The target is a bacterial Ig-like domain-containing protein from an unclassified Pseudomonas.

Target sequence: MSTPIVDKPEIILPTEGAEESLRPTFIGTAIIGGKVTVALHDGTVLGSVDVMSSGQWQVPSLSSWEKGKYKVKARQNVGGVDSEWTELRTFTVVG

Starting binder: QELRISASEIVFFLQQHKFFRRFMSPRARRMYRKVKKAYPELAAAADALGPDDSDDPADLKNFKQNKDQNAYLLEKFEKALQ

Folding the sequences together gives this model.
């Protein structure tokens, strides 16, 4: 069975292994017209946003996170079709 | 409590104000310039992510939706970079 393919978005920040403050912000690129969802490795959704006209997307944190190591992933939906999830991006909240 | 500034916060702040330059207050403009001077590599990364100014209604909606985060970061940067 063949399904339509939508490319994965790209996570630019945080970089792999970065140290982040208590309110990490997720920034990347994706297809204009798409909607990007950022989630923890376990699938907990952190936010969903429309891709801006520049091709950029941004998901801020609205509250402080507990310090610790985290892994996030992202996918986009374009025209009702979900992409695959990105590889996990690891970062640490240090305060 | 220690005031840490992350790379993602810096790029977010720079991009929000770069896209919506015409809406910057004098206070935000002073901090925008100070942040660019303090973090030139991150400023270059923010410049690479997209163009200046936008007249797209969806982008303006994004800016309005981020108002609280932008205000939070402005205050945070003022404390950290004084």
């Amino acid at each position: 069975m063949s399904t339509p393919i939508v490319d994965k978005p790209e996570i630019i920040l945080p970089t792999e292994g970065a140290e982040e403050s208590l309110r990490p912000t997720f920034i990347g690129t994706a297809i204009i017209g798409g909607k990007v969802t950022v989630a923890l490795h376990d699938g907990t959704v952190l936010g969903s946003v429309d891709v801006m006209s520049s091709g950029q997307w941004q998901v801020p944190s609205l509250s402080s996170w507990e310090k610790g190591k985290y892994k996030v992933k992202a996918r986009q939906n374009v025209g009702g079709v979900d992409s695959e999830w990105t590889e996990l991006r690891t970062f640490t909240v240090v305060g | 409590q220690e005031l840490r500034i992350s790379a993602s916060e810096i790029v977010f702040f720079l991009q929000q104000h770069k896209f919506f330059r015409r809406f910057m207050s004098p206070r935000a403009r002073r901090m925008y310039r100070k942040v660019k001077k303090a973090y030139p590599e991150l400023a270059a990364a923010a410049d690479a992510l997209g163009p200046d100014d936008s007249d797209d209604p969806a982008d303006l909606k994004n800016f309005k939706q981020n108002k609280d985060q932008n205000a939070y970061l402005l205050e945070k940067f003022e404390k950290a970079l004084q």

All structures here are modelled, so every binding effect is a prediction rather than a measurement.

## Design 1: positions 4, 8, 12 and 15

Does changing the binder's Arg4 to Asn, Ser8 to His, Phe12 to His and Gln15 to Leu strengthen, weaken or preserve binding? It weakens it, by this estimate, and the starting design stays.

The variant has no reliable placement on the target. In the starting binder, Arg4 rests on the target's Val94 and Gly95. Along the first helix, Ser8 hydrogen-bonds to the target's Glu20 and Thr25 backbone, Phe12 covers Thr25, Gln58 and Pro60, and Gln15 meets Gln56. Histidine may be too bulky at 8 or too polar at 12, but the four effects cannot be separated.

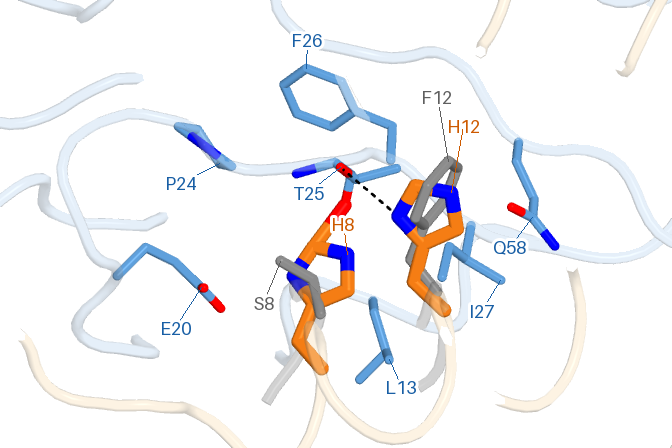
Binder Ser8 to His and Phe12 to His near target Glu20, Thr25 and Gln58, with old side chains gray, new ones orange and target residues blue. Dashes in these pictures mark polar contacts in a single prediction; the text counts only contacts that most of the models share.

## Design 2: position 62

How does Asn62 to Leu, in the binder's fourth helix, affect complex formation? It is predicted to leave it about unchanged, and is not kept.

Asn62 lies against the target's Met52, and leucine reaches Asp50 as well. Meanwhile, the binder's Asp56 loses touch with the target's Ser53, so the gain and loss may cancel.

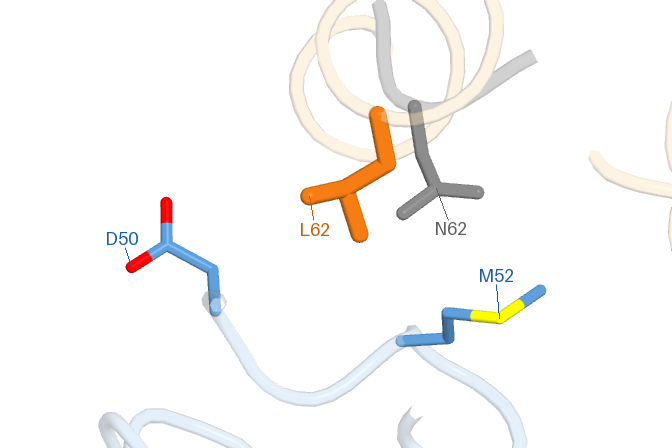
Binder Asn62 to Leu beside target Asp50 and Met52.

## Design 3: positions 19 and 69

With Phe19 to Leu and Gln69 to Leu, the binder holds the target about as well as before: true or false? False; it is predicted to bind worse, and both replacements are dropped.

The binder's Phe19 sits on the target's Met52 and Ser54, and its Gln69 on Pro60. The variant's position is uncertain. Losing an aromatic face beside methionine could matter, as could losing a polar group at 69.

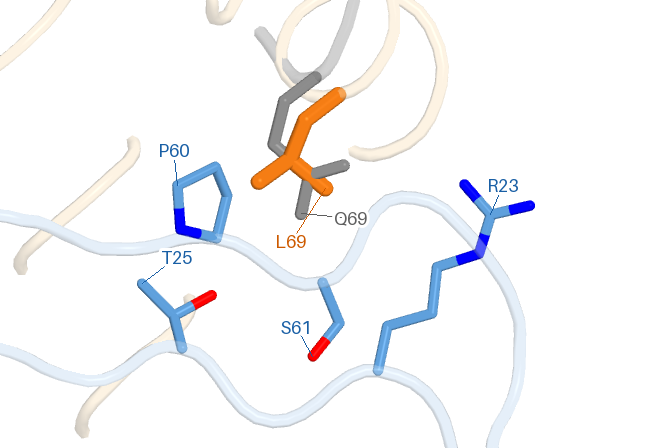
Binder Gln69 to Leu near target Arg23, Thr25 and Pro60.

## Design 4: positions 1, 4, 9 and 19

What is your best estimate for Gln1 to Asn, Arg4 to Gln, Glu9 to Lys and Phe19 to Leu together? Predicted binding weakens, so the starting design remains.

No dependable complex emerges. The binder's Gln1 only grazes the target's Leu22, but Glu9 hydrogen-bonds to Ser21, and the contacts of binder Arg4 and Phe19 are also at stake. Lysine at 9 would put a positive charge near the target's Arg23, one possible cause among several.

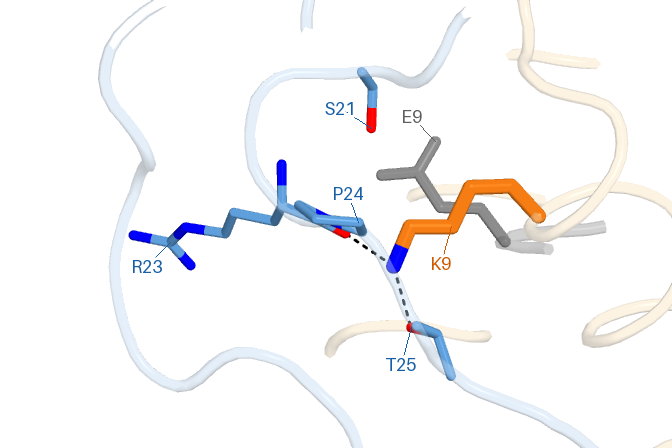
Binder Glu9 to Lys near target Ser21 and Arg23.

## Design 5: positions 49 and 59

What happens to complex formation with Leu49 to Ala and Asp59 to Ser? It is predicted to be disfavoured, and neither is kept.

Leu49, in the binder's third helix, touches the target's Gln56. Asp59, in the fourth, lies against the target's Met52 and hydrogen-bonds to both the side chain and backbone of Ser53. Shorter residues may not reach these partners, though the model gives no trustworthy arrangement to check.

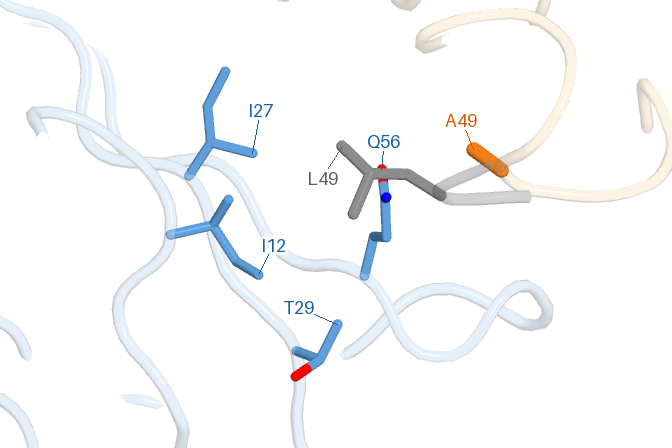
Binder Leu49 to Ala near target Ile12, Ile27 and Gln56.

## Design 6: position 69

Is it true that Gln69 to Tyr leaves binding about equal? No; the variant is predicted to bind better and becomes the best design so far.

Glutamine contacts only the target's Pro60. Tyrosine keeps that contact, lies against Arg23, and hydrogen-bonds to Thr25 and the backbone of Arg23. A flat ring with a polar tip seems well matched to a patch offering both packing surface and hydrogen-bond partners.

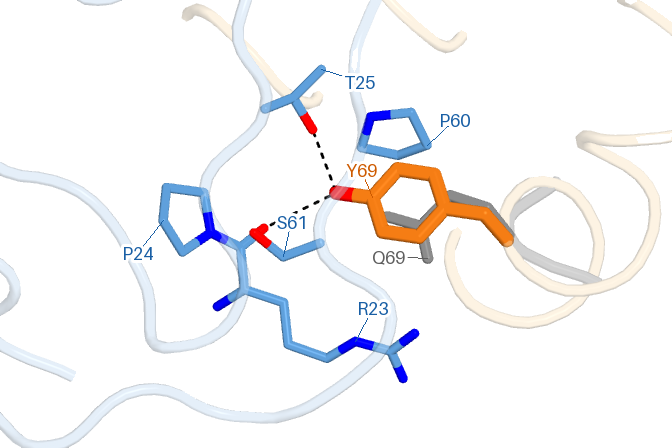
Binder Gln69 to Tyr among target Arg23, Thr25 and Pro60.

## Design 7: position 6

Would you expect Ser6 to Lys to strengthen, weaken or preserve binding? It weakens it greatly, by this estimate, and serine stays.

Ser6, just before the binder's first helix, nestles against the target's Glu20 and hydrogen-bonds to it. Lysine might seem a natural partner for glutamate, yet the variant cannot be placed with confidence. A close fit by a small hydroxyl side chain probably matters more here than opposite charge.

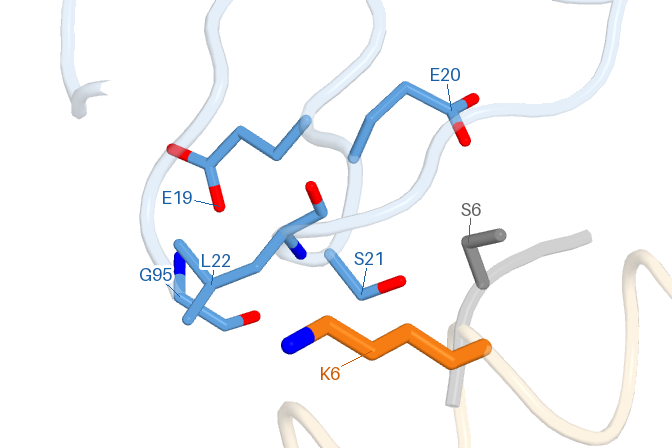
Binder Ser6 to Lys near target Glu19, Glu20 and Ser21, with the variant laid onto the earlier design's pose.

## Design 8: position 51

Can you predict how Pro51 to Asn affects complex formation? It is predicted to make little difference, and proline is retained.

This binder loop residue rests on the target's Ser54, whereas asparagine only brushes Ser53 and Ser54. The proline's contact appears to contribute little.

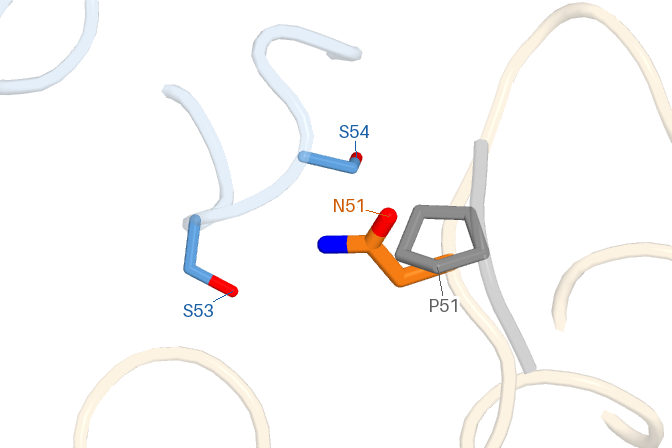
Binder Pro51 to Asn beside target Ser53 and Ser54.

## Design 9: positions 4 and 68

True or false: a variant with Arg4 to Ala and Asp68 to Glu binds about as well as the best design so far? False; it is predicted to bind better, and both replacements carry forward.

Alanine gives up arginine's salt bridge with the target's Glu19 and its packing on Val94 and Gly95, barely reaching Ser21 and Gly95. Neither acid at binder position 68 makes a lasting target contact here. The contacts do not explain the gain.

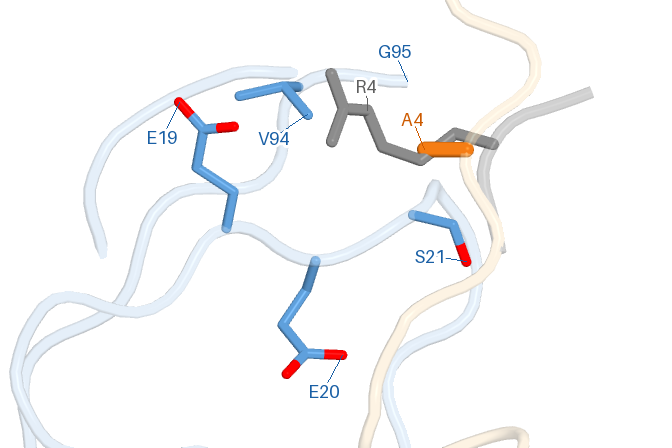
Binder Arg4 to Ala near target Glu19, Val94 and Gly95.

## Design 10: position 9

Does Glu9 to Gln strengthen, weaken or preserve binding? It strengthens it, by this estimate, and is adopted.

Glutamine keeps the hydrogen bond to the target's Ser21 and adds one to the backbone of Arg23. Its amide can donate as well as accept hydrogen bonds, which a charged glutamate cannot, and that may explain the better fit.

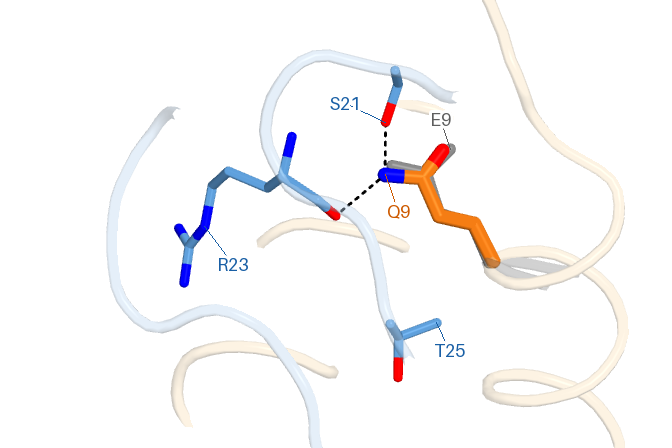
Binder Glu9 to Gln beside target Ser21 and Arg23.

## Design 11: positions 2, 12, 19 and 49

How does complex formation respond to Glu2 to Lys, Phe12 to Ala, Phe19 to Tyr and Leu49 to Met? It is predicted to be disfavoured, and all four are discarded.

Tyr19 adds hydrogen bonds to the target's Ser53 and Ser54 backbone, and binder Phe20 gains contact with Met52. Met49 meets the target's Ile12 instead of Gln56, while Lys2 leaves Leu22. Ala12 scarcely touches the surface that phenylalanine covers, and binder Ser8 and Gln16 lose their bonds to target Thr25 and Gln58. Loosening around position 12 plausibly outweighs the gains, although that replacement is not tested alone.

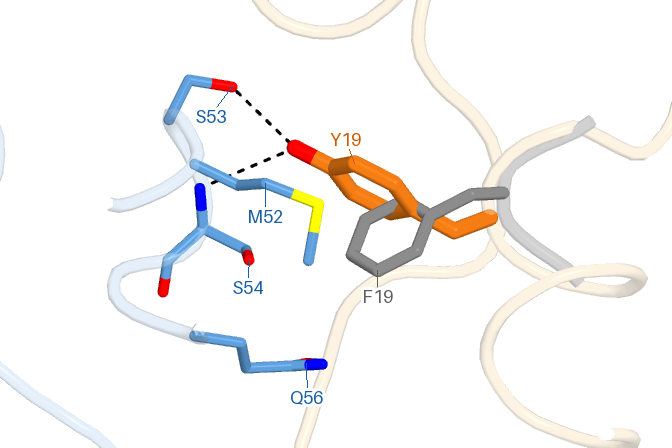
Binder Phe19 to Tyr near target Met52, Ser53 and Ser54.

## Design 12: position 4

Is binding about equal after Ala4 to Arg? No; the variant is predicted to bind far worse, so alanine stays.

Arginine restores the salt bridge with the target's Glu19 and the packing on Val94 and Gly95, where alanine makes only glancing contact. These contacts do not account for the loss. The result suggests that alanine helps in design 9, and shows that an added salt bridge need not improve a prediction.

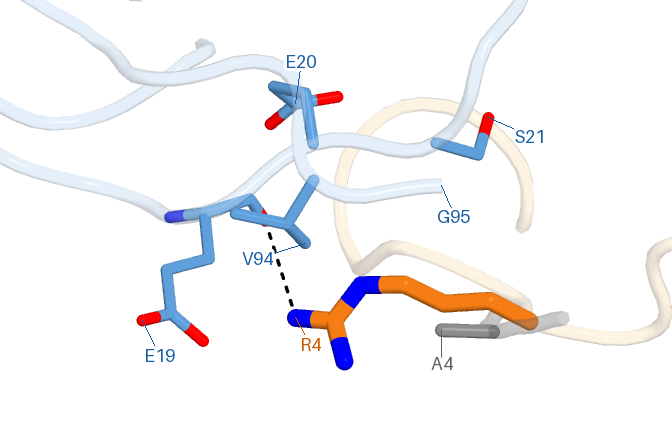
Binder Ala4 to Arg near target Glu19, Val94 and Gly95.

## Design 13: position 3

What would you estimate that Leu3 to Asp does to binding? It roughly preserves it, by this estimate, and is not adopted.

Leucine barely reaches the target's Gly95, while aspartate settles against Ser21 and Leu22 and bonds to the Leu22 backbone. However, binder Leu49 loses target Gln56, and binder Lys76 loses its bond to target Ser21, perhaps offsetting the gain.

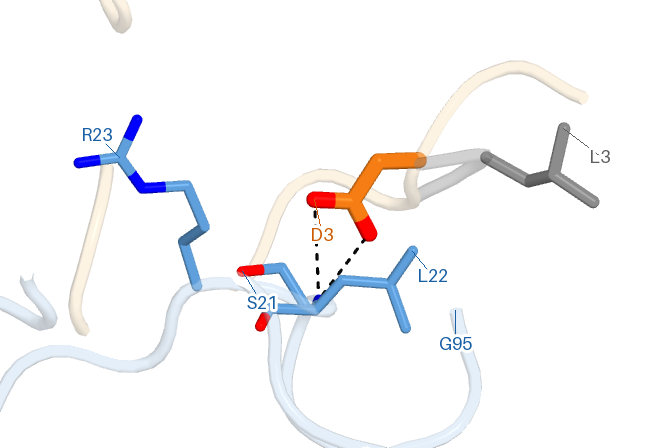
Binder Leu3 to Asp beside target Ser21 and Leu22.

## Design 14: positions 2 and 68

What do you predict for complex formation with Glu2 to Gln and Glu68 to Arg? It is predicted to be strongly disfavoured, and both glutamates remain.

In the best design so far, Glu2 touches the target's Leu22, and Glu68 now forms a salt bridge with Arg23. The variant has no convincing binding position. Turning that attraction into repulsion is a likely cause, but the change at 2 may contribute.

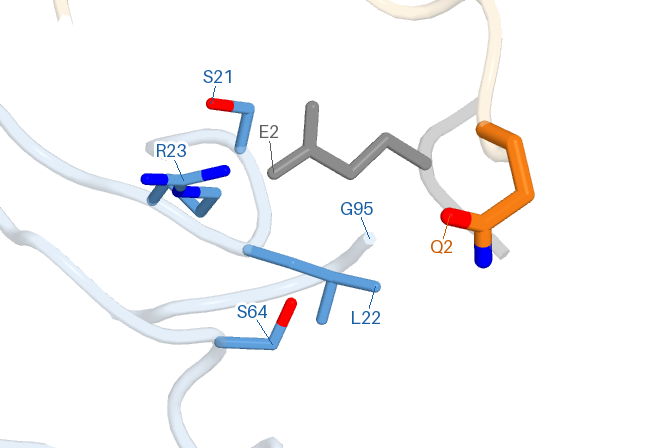
Binder Glu2 to Gln near target Ser21, Leu22 and Arg23.

## Design 15: position 15

The Gln15 to Leu variant and the best design so far bind about equally: true or false? False; the variant is predicted to bind better and is carried forward.

Glutamine touches only the target's Gln56. Leucine also reaches Ile27 and Gln58, though binder Leu49 loses contact with Gln56. Nonpolar packing against Ile27 probably supplies the benefit. The same replacement appears in design 1, a reminder that a losing combination can contain a useful change.

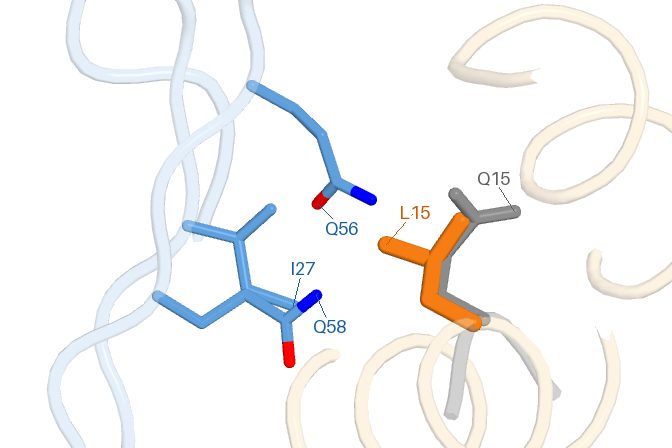
Binder Gln15 to Leu beside target Ile27, Gln56 and Gln58.

## Design 16: positions 2, 4, 7 and 51

Do Glu2 to Asp, Ala4 to Arg, Ala7 to Glu and Pro51 to Gly together strengthen, weaken or preserve binding? They strengthen it, by this estimate, and all are kept.

Position 2 shifts from the target's Gly95 to Leu22, Arg4 regains its salt bridge with Glu19, and Glu7 packs against Leu13, which alanine only skims. Gly51 almost leaves the target's Ser54, but the backbones of binder Leu49 and Gly50 now hydrogen-bond to Gln56, perhaps because glycine frees the loop. Binder Asn62 gains a bond to the target's Asp50 backbone, while binder Lys76 loses its bond to Ser21. No single replacement can be credited, and arginine's poor showing in design 12 suggests that its effect depends on its surroundings.

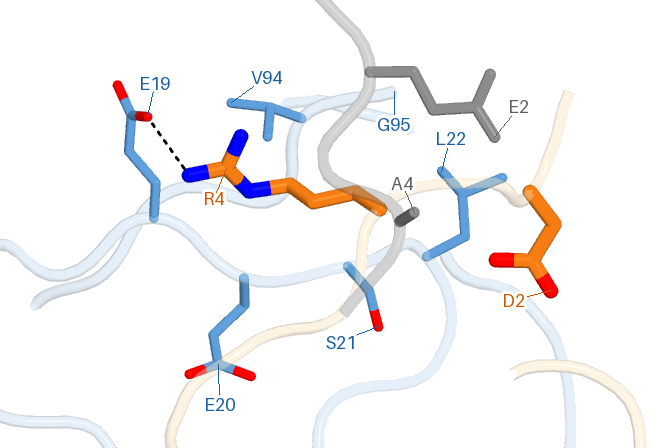
Binder Ala4 to Arg and Glu2 to Asp near target Glu19, Leu22, Val94 and Gly95.

## What this target wants

Design 16 is the best overall, with a confidently modelled interface and far better predicted binding than the start.

Its sequence: QDLRISESQIVFFLLQHKFFRRFMSPRARRMYRKVKKAYPELAAAADALGGDDSDDPADLKNFKQNKEYNAYLLEKFEKALQ

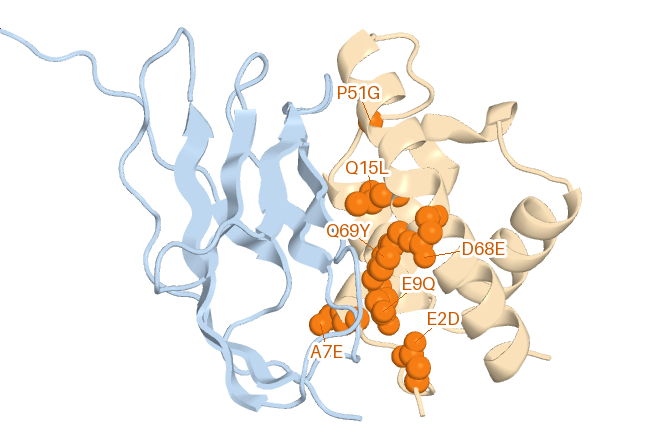
The whole final complex, with the target pale blue, the binder pale orange and side chains that differ from the start as orange spheres.

The predictions favour a first helix that lays nonpolar side chains across the target's strands: Val11 on Leu13 and Ile27, Phe12 on Thr25, Gln58 and Pro60, and Leu15 on Ile27. Binder Phe19 extends this surface to target Met52. Around it, the models place small hydroxyl residues at binder positions 6 and 8 against target Glu20, and amides at 9 and 16 against target Ser21 and Gln58.

On the fourth helix, they favour Tyr69 between the target's Arg23, Thr25 and Pro60, and retain acids at 68 and 59 facing its Arg23 and Ser53. The best-supported choices, each tested alone, are Ser6, Gln9, Leu15 and Tyr69.

The predictions argue against lysine at binder position 6. Less certainly, because the changes come in groups, they discourage positive charge at 9 or 68 and smaller side chains at 12, 19 or 59. The single replacements at 3, 51 and 62 make little predicted difference, while position 4 needs judging afresh whenever the rest of the binder changes.